The target is a bacterial Cupin type-2 domain-containing protein.

Target sequence: MLTGLHGEKMMMALNATLPGHTVPLHSHPHEQVGMVYAGKAALRIGDEERTVQKGDFYRIPANTPHSDTCVGDEPFVMLDIFYPVREDFIEKFKRVP

Starting minibinder: MSEELKKKVEEKIAKLYEKILKITSNDPFANKSPEEAFIDAMEVLEILYEIYKLIKDDDFEIN

Predicted structure:
Amino acid sequence: MLTGLHGEKMMMALNATLPGHTVPLHSHPHEQVGMVYAGKAALRIGDEERTVQKGDFYRIPANTPHSDTCVGDEPFVMLDIFYPVREDFIEKFKRVP
Amino acid sequence: MSEELKKKVEEKIAKLYEKILKITSNDPFANKSPEEAFIDAMEVLEILYEIYKLIKDDDFEIN
């Protein structure tokens, strides 16, 4: 699940990973910071991995490989801020009011 | 969302971005004490509430 809002330069998104699922290792040129809104995951940033949970914060610099695996029985929900705007996400936001 | 509202919302998003950058300045996982983590969460929630209010008030005024 992916929803959010954006201005001209910055985007804020809620992104959910379902129990038992993994967002595979990937990178993008957009800087990303955020917090865990709900759930728990094994979050990898670069070469470091930690279990993160509700209330934890993180920073993913531009072009840094990262991945997450939802752990436990609840969805892992990230509240992310991207700079610059993720243009590839804008159309996806219109699917979820 | 009007251009004026988008600009106001983006200013708050930028404020939130800078706050989280500061929280994670020493460690990408923000490795802090429980007390410090609670204060950080409270400040972030305050900014999120400001964003919520901007969007909600715009919807109210459109009525």

Every structure and binding outcome here comes from computation, not experiment.

The mutant I20K+S25R replaces binder Ile20, which rests against target Val33, Gly34 and Phe57, and binder Ser25, which grazes target Arg59. It is far inferior by the score to the starting design, the initial reference. No reliable complex emerges, plausibly because lysine brings charge into a nonpolar patch.

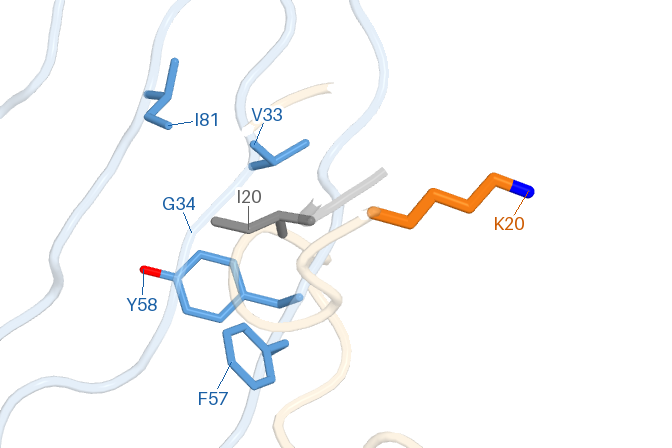
I20K overlaid on the reference pose, with the old side chain gray, the new orange, and target residues including Val33 and Phe57 blue. Each close-up shows one of several predicted models, with close polar atoms joined by dashes; the text goes by what most predictions agree on, which may be fewer bonds.

L16R+I20T changes Ile20 again, along with binder Leu16, which contacts target Ile81. The pair is predicted to be severely damaging. The binder cannot be placed confidently, suggesting that this face of its first helix needs hydrophobic side chains.

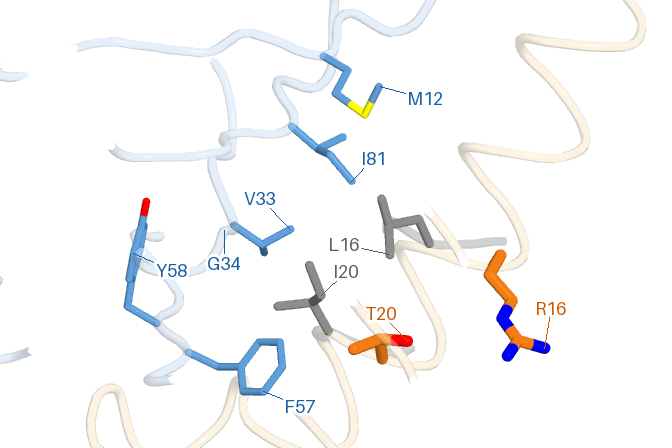
L16R+I20T overlaid on the reference pose, near target Val33, Phe57 and Ile81.

In P28T+L48Y, the binder's loop residue Pro28 starts with a backbone hydrogen bond to target Arg59, and second-helix Leu48 lies against target Met12 and Leu79. This mutant is superior by the score and becomes the reference. Both positions keep their contacts, while Thr28 also meets target Ile45 and hydrogen-bonds to target Glu48. Threonine's methyl and hydroxyl seem suited to this mixed surface, although either substitution could be responsible.

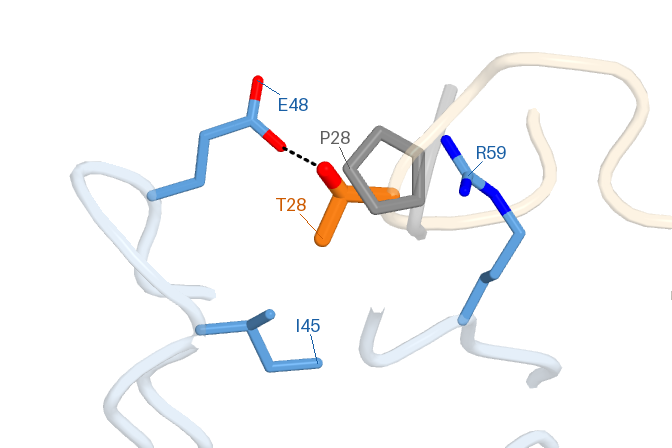
P28T with target Ile45, Glu48 and Arg59.

D27P+Y49L alters binder Asp27, which skims target Arg59, and binder Tyr49, which hydrogen-bonds to target Tyr37. Binding is predicted to weaken greatly. Pro27 only brushes target Glu48, and Leu49 has no lasting contact. The lost hydrogen bond or proline's constraint on the loop may be to blame.

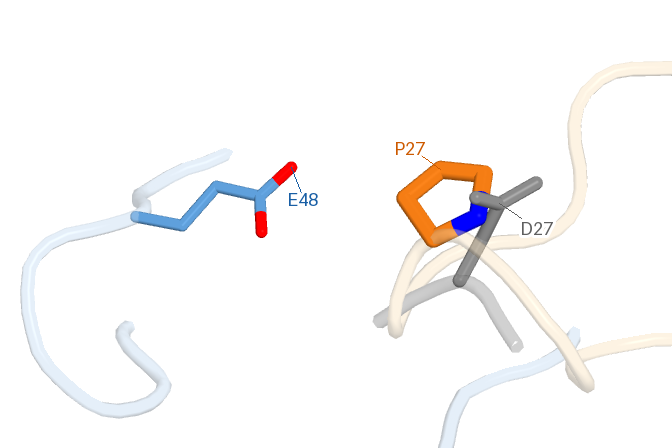
D27P beside target Glu48.

K6R+Y52K exchanges binder Lys6, which touches target Gly7, and binder Tyr52, which has no stable partner. Predicted to be advantageous, the pair enters the reference. Arg6 adds hydrogen bonds to target His6, binder Tyr48 reaches target Tyr37, and Lys52 remains unengaged. Arginine's extra hydrogen-bond donors may help, but their effect is not isolated.

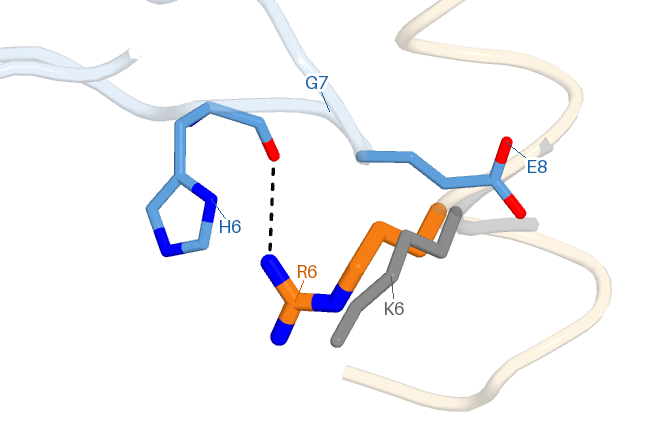
K6R with target His6, Gly7 and Glu8.

A30I+L45V replaces binder Ala30, whose backbone hydrogen-bonds to target Arg50 and Phe57, and binder Leu45, which sits against target Met35 and Tyr37. By the score, the mutant is far inferior. Ile30 leans on target Phe57, while Val45 scarcely reaches its partners. The bulkier residue may disturb the loop's backbone pairing, and the shorter one may loosen the helix's packing.

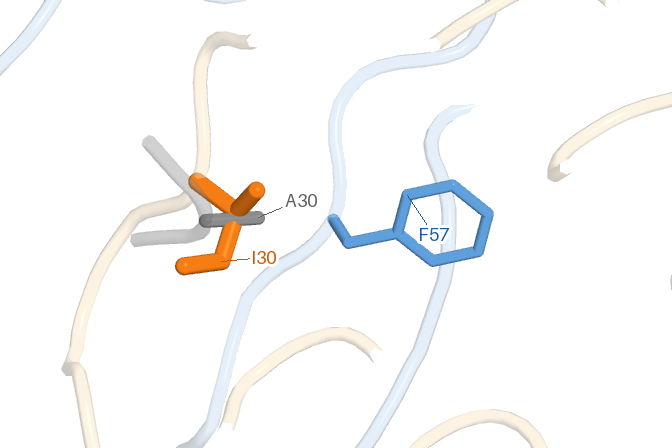
A30I beside target Phe57.

F60Y+I62L modifies two residues in the binder's tail, neither persistently touching the target. The score is essentially unchanged, so the reference stands. The replacements also stay unengaged, which probably explains the result.

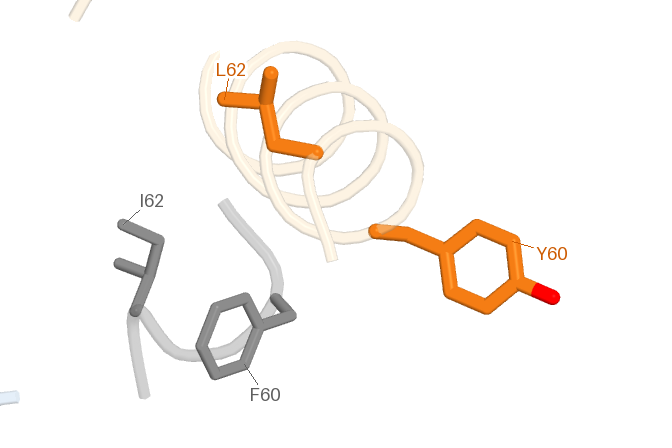
F60Y+I62L, with the old binder overlaid on the new pose and no target residue nearby.

I23L+V44S changes binder Ile23 and Val44, which both contact target Phe57, the valine also meeting target Met35. The pair is predicted to weaken binding. Both replacements keep those partners, but binder Ala41 loses target Phe57 and binder Ile13 loses target Met11. Small, polar serine may cover this hydrophobic surface poorly.

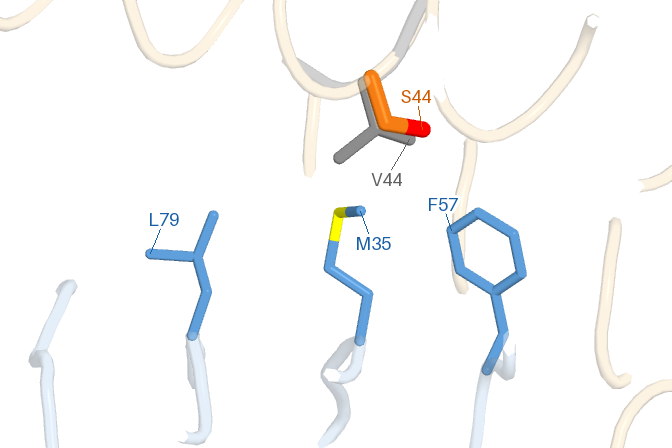
V44S with target Met35, Phe57 and Leu79.

D27L+I62L revisits binder Asp27, at the fringe of target Arg59, and the unengaged Ile62. It is predicted to be tolerated, with no gain to carry forward. Both leucines behave like their predecessors, though binder Asn31 loses a hydrogen bond to target Arg50. The charge at position 27 appears dispensable.

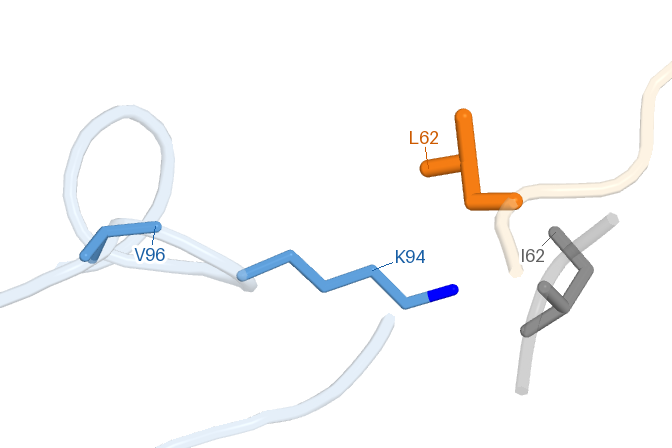
I62L with target Lys94 and Val96.

R6K+L16I exchanges binder Arg6, hydrogen-bonded to target His6, and binder Leu16, lying against target Ile81. This mutant scores about level with the reference, which is retained. Ile16 keeps its partner, while Lys6 only skims target His6 and Gly7. Unless isoleucine compensates, arginine's hydrogen bonds seem to contribute little.

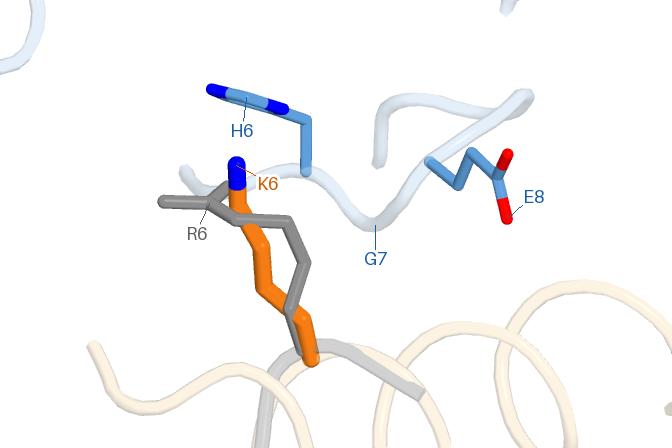
R6K with target His6, Gly7 and Glu8.

K7Y+L16V alters binder Lys7, which brushes target Glu8, and again binder Leu16 on target Ile81. The predicted effect is neutral, and the reference stays. Tyr7 remains peripheral, and Val16 meets both target Met12 and Ile81. Position 16 apparently accepts several aliphatic shapes.

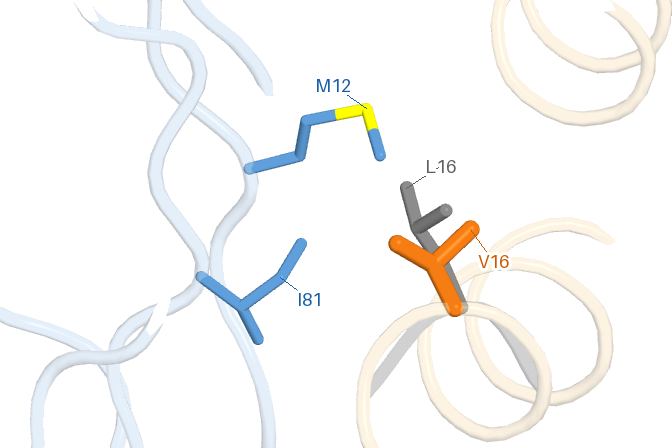
L16V with target Met12 and Ile81.

Y17F+D27E changes the binder's peripheral Asp27 and its Tyr17, which nestles among target Met10, Val33, Ile81 and Tyr83 and hydrogen-bonds to target Glu31. The substitutions are predicted to be tolerated but do not displace the reference. Glu27 only grazes target Arg59, and Phe17 keeps everything except the hydrogen bond, suggesting that the ring matters more than the hydroxyl.

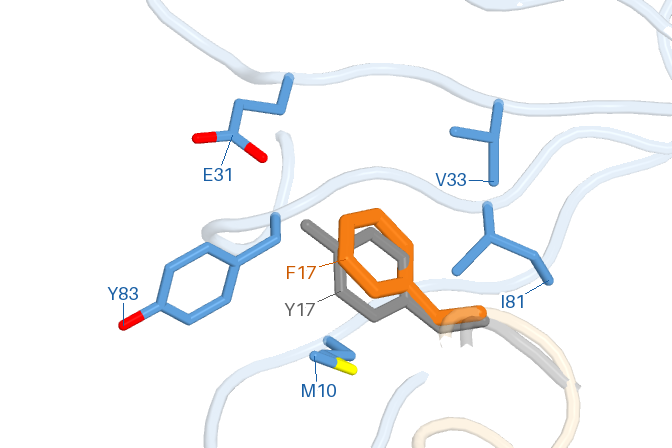
Y17F with target Met10, Glu31, Val33, Ile81 and Tyr83.

I13V+I20K replaces binder Ile13, surrounded by target Leu5, His6, Met10, Met11, Met12 and Ile81, and binder Ile20, against target Val33, Gly34 and Phe57. Severe damage is predicted, and no dependable binding geometry is found. Lysine at position 20 accompanied the same outcome earlier, so it may suffice, leaving valine's effect unknown.

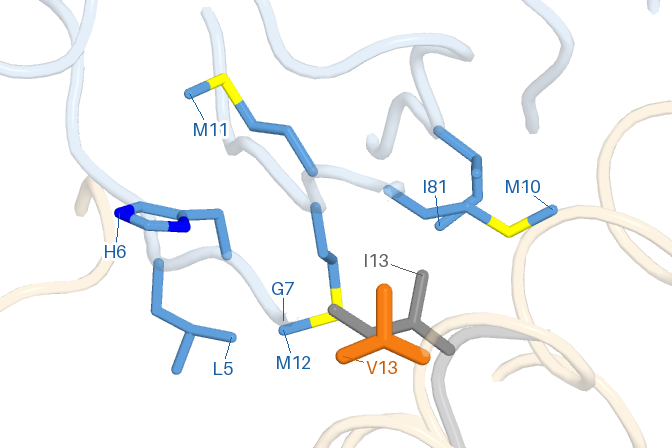
I13V overlaid on the reference pose, near target Leu5, Met10, Met12 and Ile81.

I20S+L45I varies Ile20 at that same patch, together with binder Leu45 on target Met35 and Tyr37. The mutant is inferior by the score. Ser20 loses target Gly34, Ile45 loses target Tyr37, and binder Ile13 parts from target Ile81. Thinner hydrophobic packing along both helices is a likely cause.

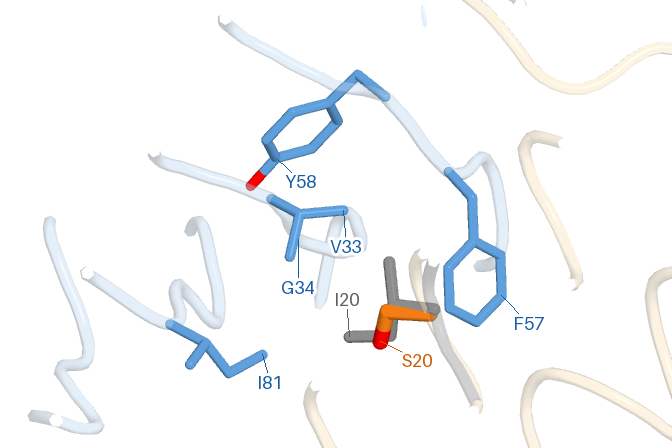
I20S with target Val33, Gly34 and Phe57.

In V9E+Y49H, binder Val9 starts in light contact with target Leu5, His6 and Gly7, as does binder Tyr49 with target Tyr37. Predicted binding weakens sharply, and the model yields no trustworthy complex. Such marginal contacts do not explain so large a loss.

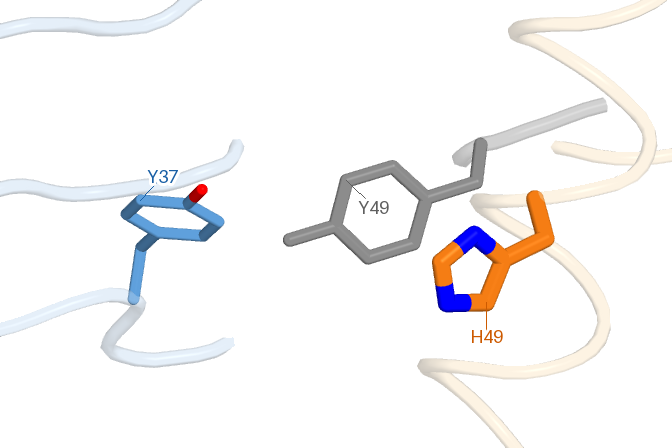
Y49H overlaid on the reference pose, beside target Tyr37.

E10L+Y48F replaces binder Glu10, which hydrogen-bonds to the backbone of target Glu8, Lys9 and Met10, and binder Tyr48, resting on target Met12, Tyr37 and Leu79. The pair is predicted to be damaging. Phe48 keeps its partners and adds target Leu14, but Leu10 touches only target Gly7, and binder Arg6 disengages. The likelier culprit is leucine, whose side chain cannot hydrogen-bond to the target loop.

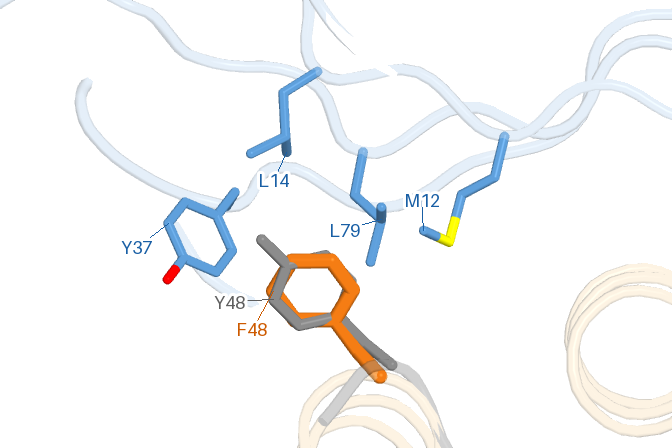
Y48F with target Met12, Leu14, Tyr37 and Leu79.

S25D+T28R changes binder Ser25, now without a lasting partner, and binder Thr28, which engages target Ile45, Glu48 and Arg59. The score ranks it inferior to the reference. Asp25 skims target Arg59. Arg28 keeps the backbone bond, hydrogen-bonds to target Ile45's backbone and reaches target Pro61, but leaves Glu48. Binder Ala30 and Asn31 lose their hydrogen bonds to target Arg50, suggesting a less well seated loop.

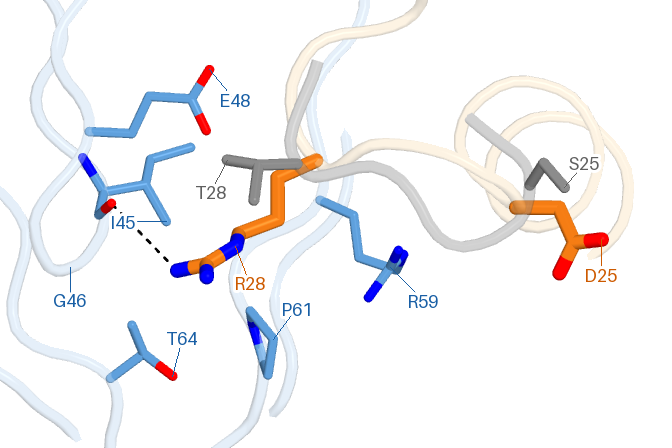
S25D+T28R with target Ile45, Glu48, Arg59 and Pro61.

I23M+I51F exchanges binder Ile23, against target Phe57, and binder Ile51, against target Leu5 and Met12. It is predicted to weaken binding greatly. Met23 keeps its partner, but Phe51 retains only target Leu5, and the binder's loop loses contacts with target Glu48 and Arg50. The larger ring may shift the binder, although methionine could also contribute.

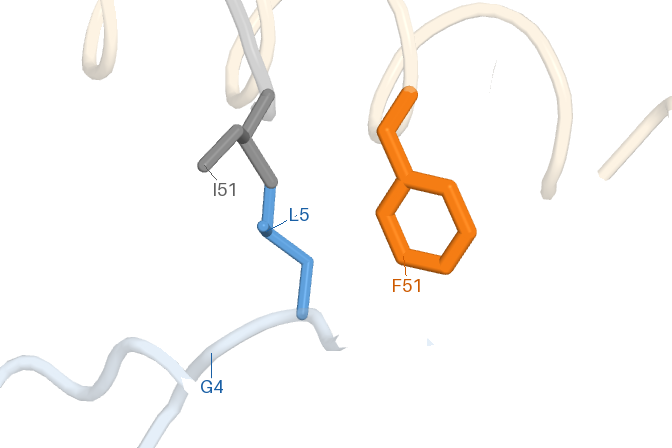
I51F near target Gly4 and Leu5, with the old binder overlaid on the new pose.

The best design carries K6R+P28T+L48Y+Y52K. It is far superior by the score to the start, and its interface is predicted with confidence.

Final minibinder: MSEELRKKVEEKIAKLYEKILKITSNDTFANKSPEEAFIDAMEVLEIYYEIKKLIKDDDFEIN

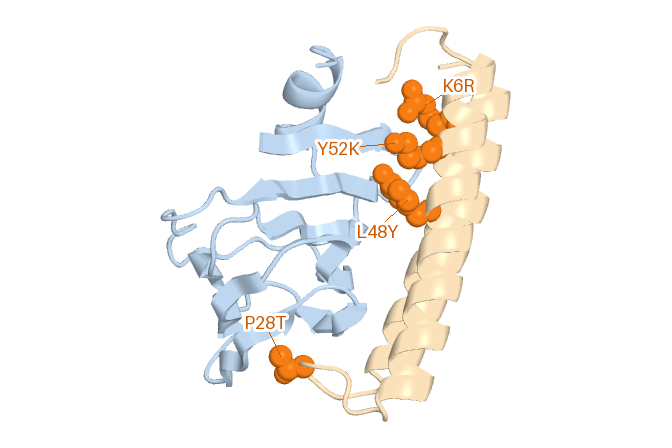
The final complex, with the target pale blue, the binder pale orange and the substituted side chains as orange spheres.

The predictions favor a binder that covers the target's hydrophobic strands with two helices. On the first, Ile13 and Ile20 supply aliphatic packing around target Met12, Val33 and Phe57, position 17 accepts tyrosine or phenylalanine, and position 16 accepts leucine, isoleucine or valine. On the second, Val44, Leu45, Tyr48 and Ile51 extend the cover across target Met35, Tyr37, Leu79 and Leu5.

The favored polar anchors are binder Glu10, against the backbone of target residues 8 to 10, and a binder loop with Thr28 and a small Ala30, whose backbones pair with target Arg59 and Phe57. Because substitutions came in pairs, these individual preferences remain inferences. The predictions argue against charged or polar residues at binder positions 20 and 44, beta-branched residues at 45, extra bulk at 30 and 51, and proline at 27.